# Fitting a nanobody to a fungal glutathione peroxidase

A protein surface that mixes charged and greasy side chains poses a chemical problem: a binder must cover the nonpolar parts without stranding polar groups away from water. The site on this glutathione peroxidase from Basidiomycota was such a surface, with lysines, acids and leucines spread over helices beside a strand and a loop. All structures and outcomes here were computed, and none was tested in the laboratory.

The target sequence: MTSEEIKKKVEDAINDHAIVAFTKSHCPYCKATKKTFEELNKEIHVVELDQCEDGAEIQAYLKTKTGQGTVPNIFIHQNHIGGNSDLQKLKEEGELLKMFH

The starting nanobody: QVQLVESGGGLVQAGDSLRLSCAASGLTLSTHYSGWFRQAPGREREFVASIDPAGGTDYGTDSVKGRFAISRDNAKNTMYLQMNSLKPEDTAVYYCAASSLSSYIGPGSYWGQGTQVTVSS

Predicted complex (target, then binder):
């Protein structure tokens, strides 16, 4: 895919869904992220980068956009949250539920 | 109250260098993830460089990595972006930012007002 096609794919995923995570299928932190949203009864859109031909290019674009080159890479209402440790910290501090509204 | 104040922007010619400063008050930069983002007209804001509490640095693109250097002076509570070999495509408003809640610049982060850098050909 061209760089403009990669950008559109990423931005559409972020804009079209309230919660989106860019993940890899064998990543324990990605599994923990999914479990966290499941326990909160929140729907999550998942883009599995190791299941996409363009996964490496998507991951590179996300680093240019956010500064984060790792998975899981989590967005809530188009706001960049970070990875699983950042999600867990927000939950522990009572700040996560505020982001769904 | 937390304030981040950028300075050092201006109009320069291609090939010139500039050093941006971000003076912080109300927080200690050495205990926060902090960095620089930039936004050119008609484009989305993009990550330029970051520095973590241990002094580890990261950069957004290969073009930036070879030309820009982020640093921090803990005694002055000030972060810097040294920009060398400037190109017209580096023209943007440059923002400094520091995280309040996470390892990245995201929700609840503090942002400066921005400083304009214009690079003419």
């Amino acid at each position: 895919m061209t760089s403009e096609e990669i950008k559109k794919k990423v931005e559409d995923a972020i804009n079209d869904h309230a919660i989106v995570a860019f993940t890899k299928s064998h990543c324990p932190y990605c599994k923990a992220t999914k479990k966290t949203f499941e326990e909160l009864n929140k729907e999550i859109h998942v883009v599995e980068l190791d299941q996409c031909e363009d996964g490496a290019e998507i991951q590179a674009y996300l680093k240019t956009k956010t500064g984060q080159g790792t998975v899981p890479n989590i967005f809530i209402h188009q706001n960049h949250i970070g990875g699983n440790s950042d999600l867990q910290k927000l939950k522990e501090e009572g700040e996560l539920l505020k982001m769904f509204h | 109250q937390v304030q981040l104040v950028e300075s050092g922007g201006g109009l320069v010619q291609a090939g010139d260098s500039l050093r941006l400063s971000c003076a912080a008050s109300g927080l200690t930069l050495s205990t926060h993830y902090s960095g620089w983002f930039r936004q050119a007209p008609g484009r989305e804001r993009e990550f330029v460089a970051s520095i973590d509490p241990a002094g580890g640095t990261d950069y957004g693109t290969d073009s930036v990595k070879g030309r820009f250097a982020i640093s921090r002076d803990n005694a002055k509570n000030t972060m810097y972006l040294q920009m060398n070999s400037l190109k017209p495509e580096d023209t943007a408003v440059y923002y400094c930012a520091a995280s309040s809640l996470s390892s990245y610049i995201g929700p609840g982060s503090y942002w400066g007002q921005g400083t304009q850098v214009t690079v003419s050909s």

Residues are numbered sequentially along each chain, not by an antibody scheme. Every swap was made in the binder, and each mutant was built from the running best and compared with it. The starting design had no reliably modelled position on the target.

## Arginine in place of Tyr104

Arginine in place of Tyr104, in the binder's third complementarity-determining loop (CDR3), ranked worse than the start. An aromatic ring gave way to a flexible, positive side chain, but neither design docked convincingly, so no contact could explain the loss.

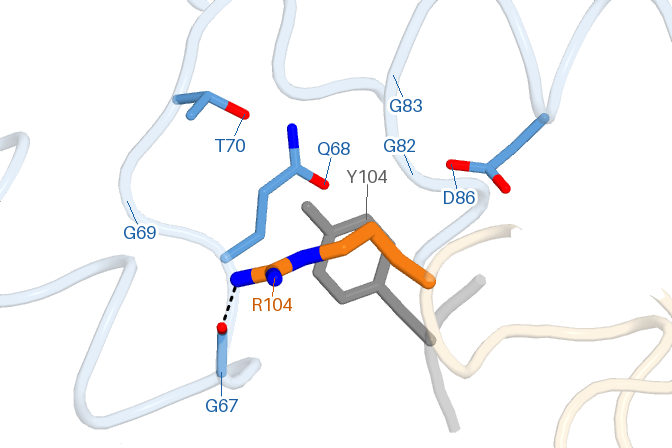
Arginine (orange) in place of Tyr104 (gray), with target residues in blue, including Gly67, Gln68 and Asp86. Each close-up shows one of several predicted models, with close polar atoms joined by dashes; only those that persist from model to model count as bonds in the text.

## Glutamate in place of Leu101

With glutamate in place of Leu101, also in CDR3, the mutant scored below the start. Charge is costlier to bury than hydrocarbon, but with both placements uncertain, that explanation remained a guess.

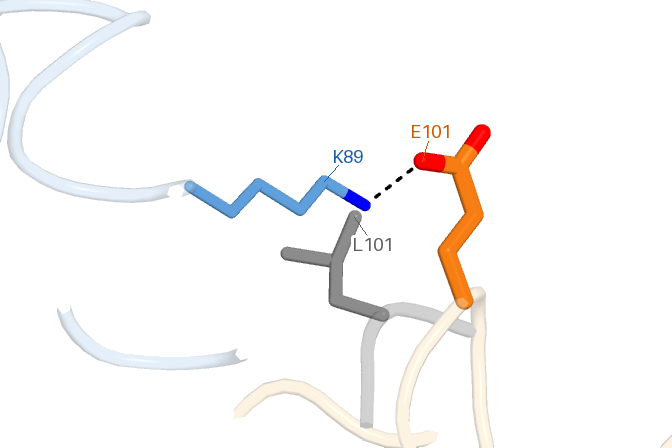
Glutamate in place of Leu101, with the target's Lys89.

## Arginine in place of Tyr59

In CDR2, arginine in place of Tyr59 was predicted to weaken binding. The binder again found no dependable pose.

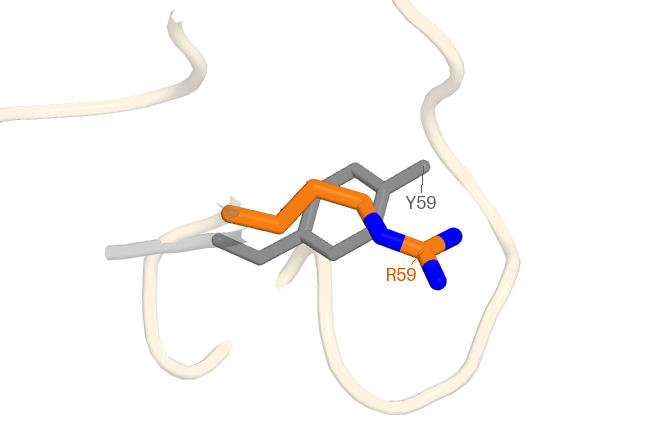
Arginine in place of Tyr59, with no target residue close enough to draw.

## Aspartate in place of Ser103

Aspartate in place of Ser103 ranked worse than the start. It exchanged a CDR3 hydroxyl for a negative charge, and neither version had trustworthy contacts to compare.

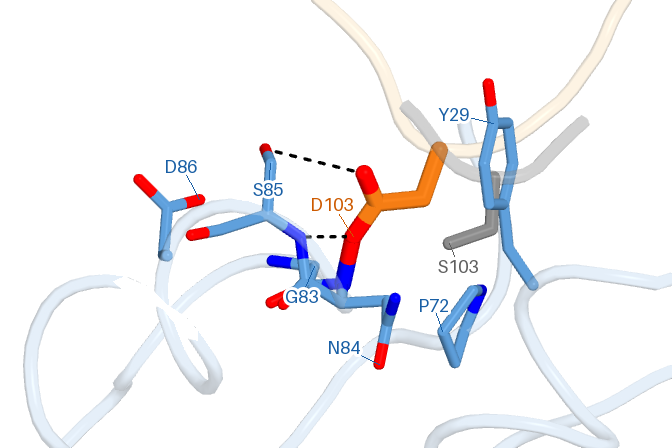
Aspartate in place of Ser103, with target residues including Asn84, Ser85 and Asp86.

## Threonine in place of Tyr59

Threonine in place of Tyr59 scored below the start, with docking still unresolved. A long charged replacement and a short neutral one had both lost, hinting that the CDR2 ring was useful.

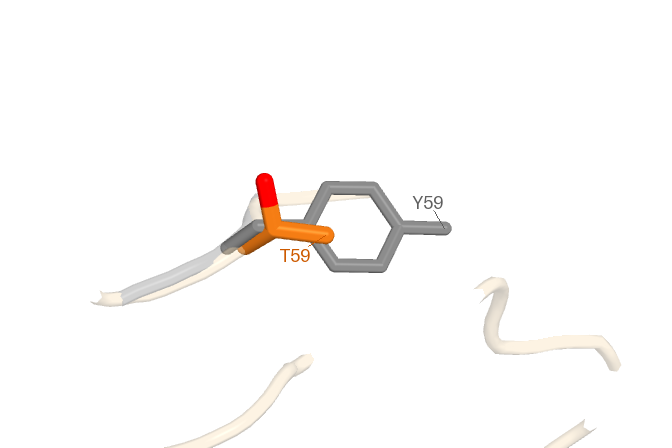
Threonine in place of Tyr59, with no target residue near enough to show.

## Methionine in place of Ser34

Methionine in place of Ser34, in CDR1, ranked far better and became the running best. The binder now took up a credible pose, yet Met34 made no consistent contact with the target. Its larger, nonpolar side chain may have filled space within the nanobody and supported the binding loops, though the contacts could not establish this.

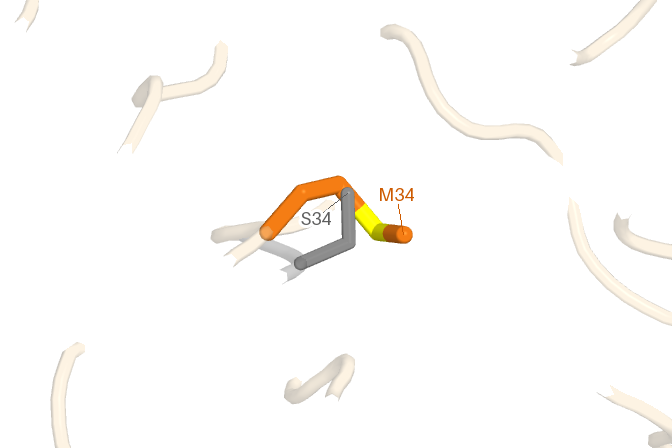
Methionine in place of Ser34, with no target residue within drawing range.

## Arginine in place of Gly108

Arginine in place of Gly108, in CDR3, was predicted to destabilize the complex relative to the Met34 design. Glycine had made no lasting contact, whereas arginine formed a salt bridge with the target's Glu95. The binder's Tyr104 also gained packing against target residues Gln68 and His80, and the backbone hydrogen bond to the target's Asp86 passed from binder Ser102 to Ser103.

However, the binder lost hydrogen bonds from its Tyr59 backbone to the target's Lys63, and from Ser103 to the target's His80 backbone. Those losses may have outweighed the new charge pair.

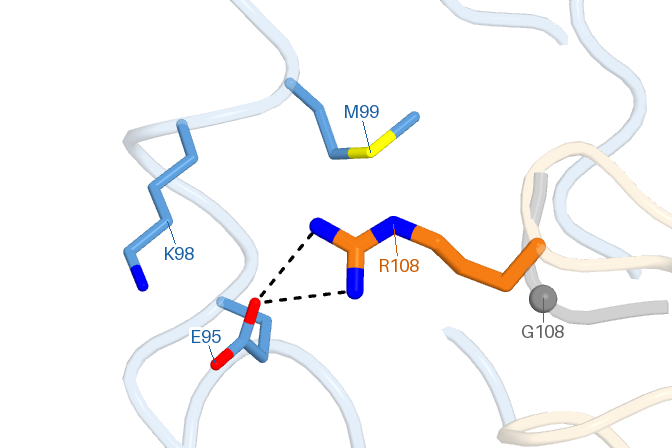
Arginine in place of Gly108, with the target's Glu95, Lys98 and Met99.

## Glycine in place of Ser103

The modelled interface deteriorated sharply with glycine in place of Ser103. The serine had packed against His80 on the target's strand and hydrogen-bonded to both its backbone and its side chain. Glycine offered no hydroxyl and more backbone freedom, and the mutant could no longer be placed reliably. Ser103 therefore looked like an anchor for CDR3.

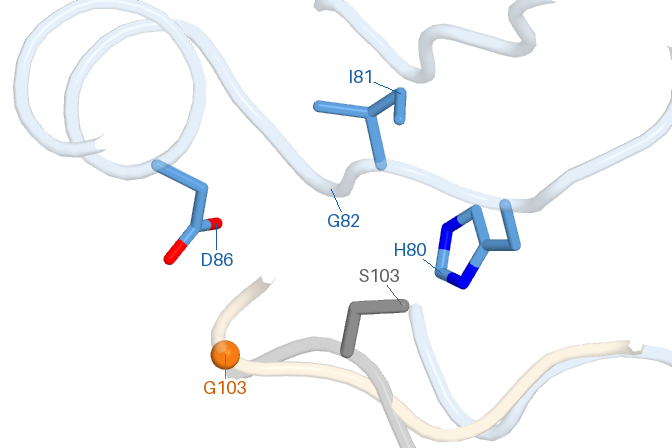
Glycine in place of Ser103, with the target's His80, Ile81, Gly82 and Asp86.

## Isoleucine in place of Gly56

Isoleucine in place of Gly56, in CDR2, left the ranking about level and was not kept. Neither residue engaged the target consistently. The binder's Leu101 gained packing against the target's Asp86, without evident benefit.

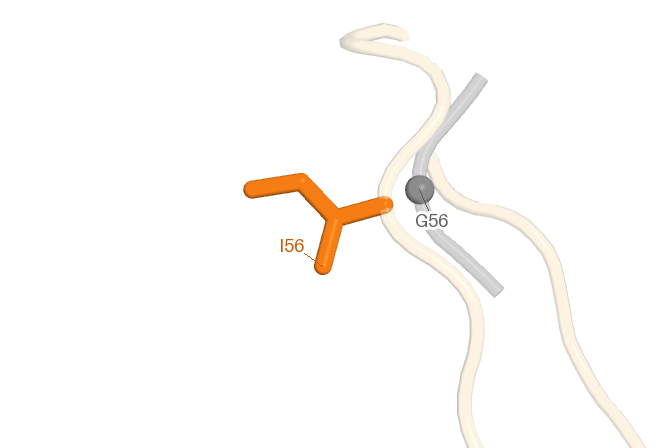
Isoleucine in place of Gly56, with no target residue close enough to appear.

## Glutamine in place of Tyr104

With glutamine in place of Tyr104, the mutant scored far below the running best. Tyrosine had only grazed the target's Thr66, yet with the polar amide the pose became uncertain. So light a contact hardly explained the loss, and the ring's nonpolar bulk may instead have helped organize CDR3.

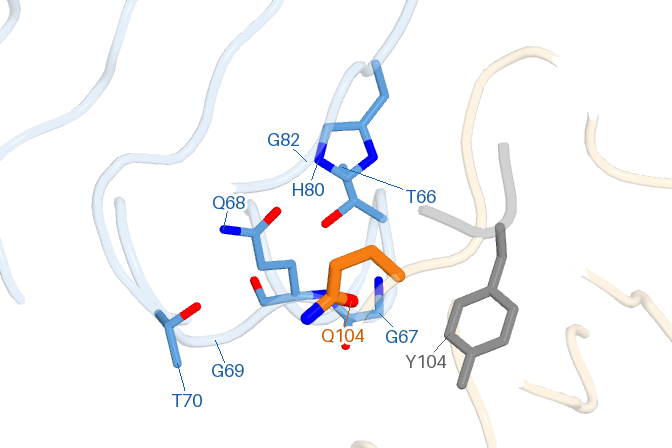
Glutamine in place of Tyr104, with target residues including Thr66, Gly67 and His80.

## Valine in place of Ser100

Valine in place of Ser100, in CDR3, was predicted to weaken binding. The serine's backbone had hydrogen-bonded to the target's Lys89, while valine held no regular contact, and the binder shifted. Hydrogen bonds to the target's Asp86 moved from binder Ser102, which now packed there instead, to Ser103, which lost its bond to the target's His80 backbone. Valine branches close to the backbone and may have pushed the loop out of register.

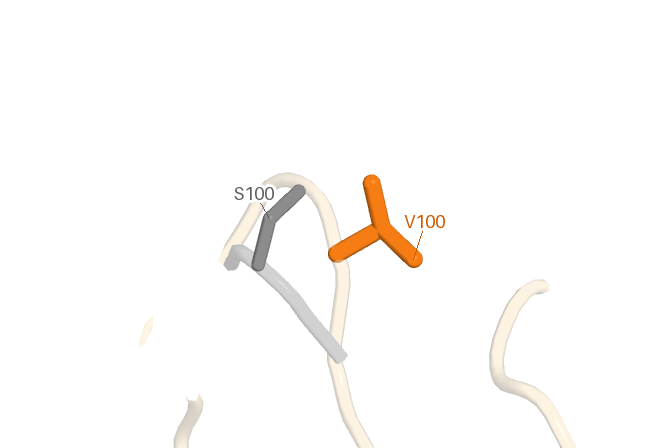
Valine in place of Ser100, with no target residue near enough to draw.

## Isoleucine in place of Gly56 and arginine in place of Gly108

Together, isoleucine in place of Gly56 and arginine in place of Gly108 ranked better, and both joined Met34 in the running best. Neither glycine had held a contact, and Ile56 still made none. Arg108 now formed a salt bridge with the target's Glu93 rather than Glu95, without the hydrogen-bond losses seen earlier.

Alone, the isoleucine had been neutral and the arginine unfavorable, so the gain belonged to the pair. The contacts did not reveal how the two cooperated.

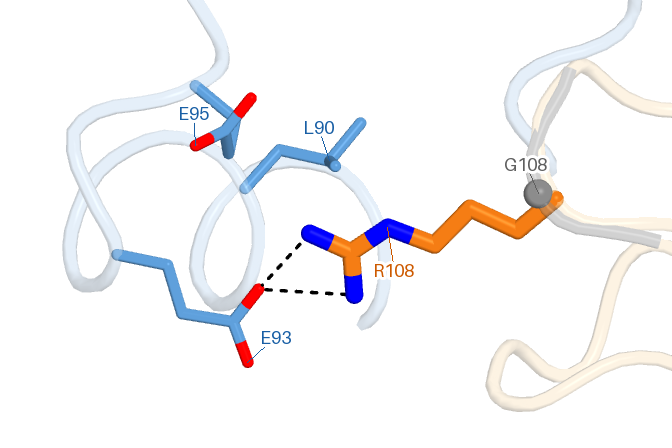
Arginine in place of Gly108 in the double mutant, with the target's Leu90, Glu93 and Glu95.

## Asparagine in place of Gly106

Asparagine in place of Gly106, in CDR3, scored below the new running best. Both residues merely brushed the target's His80, but the binder's neighboring Ile105 traded its packing on that histidine for a backbone-to-backbone hydrogen bond. Glycine may have allowed a loop shape that seated the isoleucine better.

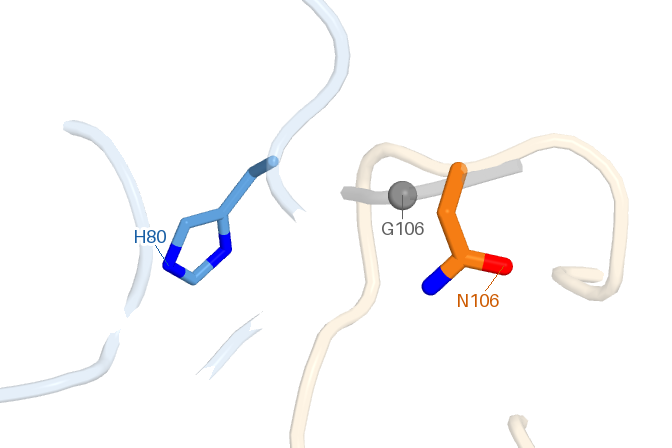
Asparagine in place of Gly106, with the target's His80.

## Serine in place of Tyr104

The modelled interface deteriorated with serine in place of Tyr104. Tyrosine had lightly touched the target's Thr66 and Gly67, whereas serine skimmed its His80, Ile81, Gly82 and Asp86. The binder's Ser103 lost both hydrogen bonds to His80, and its Ile105 stopped packing on Thr66. A small polar residue apparently failed to hold its neighbors in position.

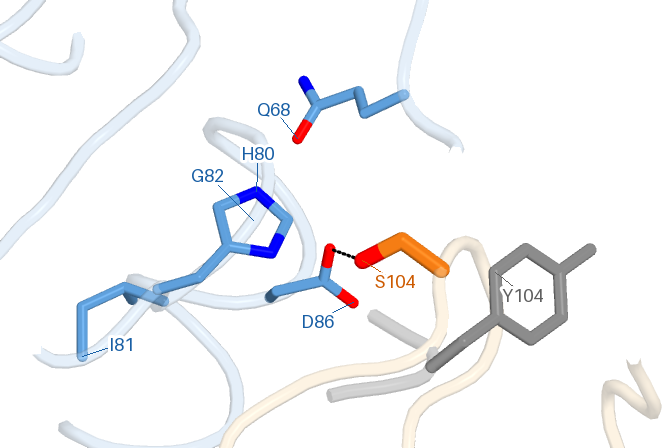
Serine in place of Tyr104, with target residues including His80, Gly82 and Asp86.

## Tyrosine in place of Arg108

Tyrosine in place of Arg108 ranked far worse. The salt bridge to the target's Glu93 disappeared, and so did any dependable pose. A rigid, neutral ring seemed poorly suited to this acidic patch.

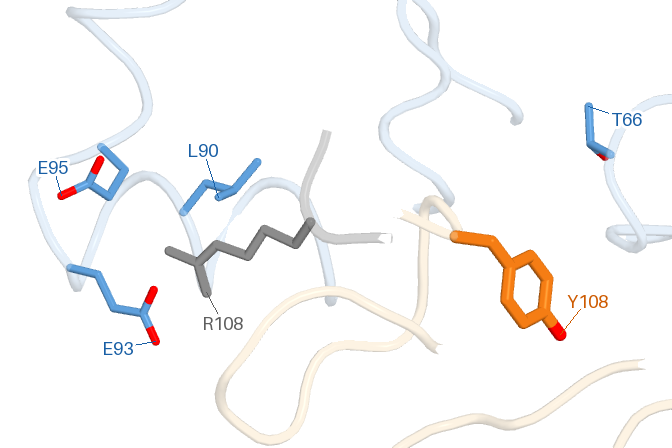
Tyrosine in place of Arg108, with the target's Thr66, Leu90, Glu93 and Glu95.

## Phenylalanine in place of Arg108

Phenylalanine in place of Arg108 was predicted to destabilize the complex greatly. Instead of pairing with the target's Glu93, it made only glancing contact with Thr66, and the binder moved. Binder Ile105 gained packing on the target's Gln68, but Ser102 lost its hydrogen bonds to the target's Asp86, and Ser103 its bond to the His80 backbone. Since glycine had supported a pose here, aromatic bulk probably did harm beyond the missing charge.

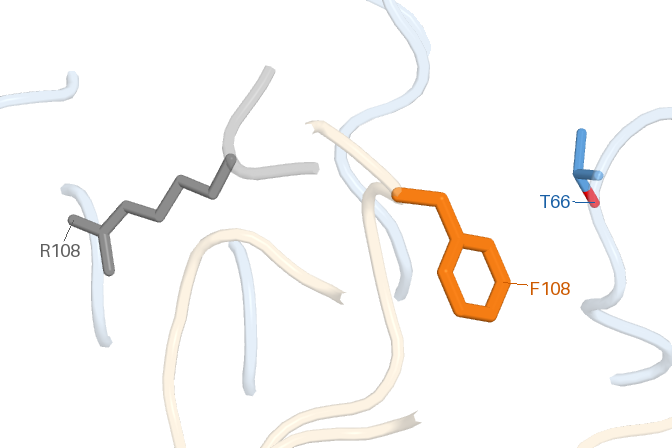
Phenylalanine in place of Arg108, with the target's Thr66.

## Leucine in place of Tyr104

Leucine in place of Tyr104 was predicted to strengthen binding and became the running best. It gave up tyrosine's faint contacts with the target's Thr66 and Gly67 and made no persistent ones of its own, so contacts did not explain the gain. Because arginine, glutamine and serine had all lost here, nonpolar bulk may have been what the loop needed.

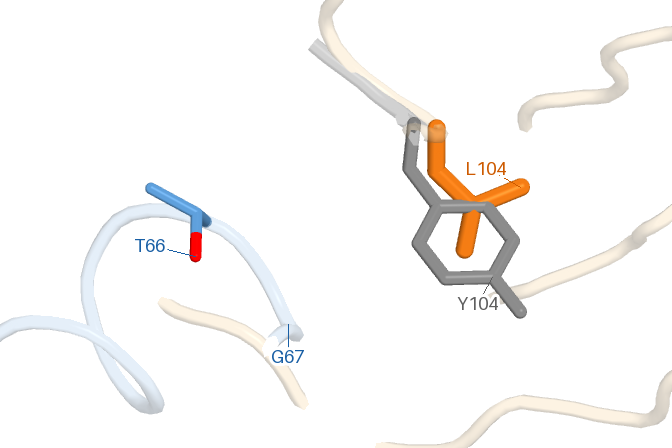
Leucine in place of Tyr104, with the target's Thr66 and Gly67.

## The overall best and what this target wants

The overall best carried Met34, Ile56, Leu104 and Arg108, and ranked far above the start, with a confidently predicted interface.

Its sequence: QVQLVESGGGLVQAGDSLRLSCAASGLTLSTHYMGWFRQAPGREREFVASIDPAGITDYGTDSVKGRFAISRDNAKNTMYLQMNSLKPEDTAVYYCAASSLSSLIGPRSYWGQGTQVTVSS

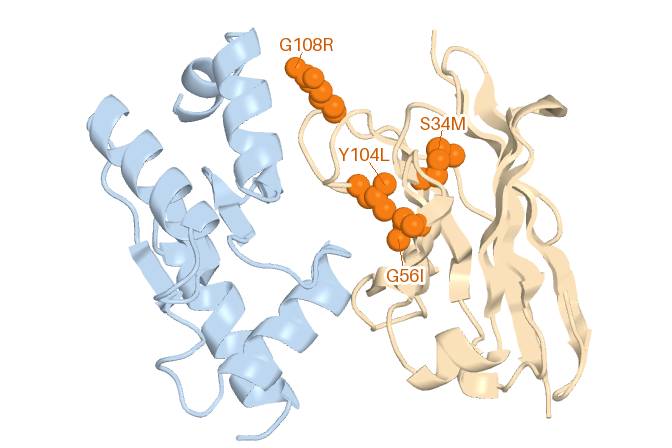
The final complex, with the target pale blue, the binder pale orange and the swapped side chains as orange spheres.

The predictions favored a CDR3 anchored by small hydroxyl side chains, with Ser102 hydrogen-bonded to the target's Asp86 and Ser103 to its His80. Nonpolar binder residues packed around them: Leu101 on the target's Lys89 and Leu90, Ile105 on Thr66 and His80, and Pro107 on Leu90 and Met99. The binder's Arg108 supplied a long positive side chain for the target's Glu93, despite lying near its like-charged Lys89, but helped only alongside Ile56.

Outside CDR3, the binder's Asp58 formed a salt bridge with the target's Lys63, which also hydrogen-bonded to the Tyr59 backbone. In the framework, Phe37 packed on the target's Thr66, Phe47 covered its Lys63, Thr64 and Gly67, and Glu44 paired with its Lys7 while sitting near the like-charged Glu11. Asp58 and these framework residues were never varied.

The predictions also favored methionine at binder position 34 and leucine at 104, although neither steadily touched the target, along with keeping Tyr59, Ser100 and Gly106. They disfavored acids at 101 and 103, glycine at 103, strongly polar residues at 104 and aromatic rings at 108. Above all, they tended to favor designs that preserved the hydrogen bonds to the target's His80 and Asp86.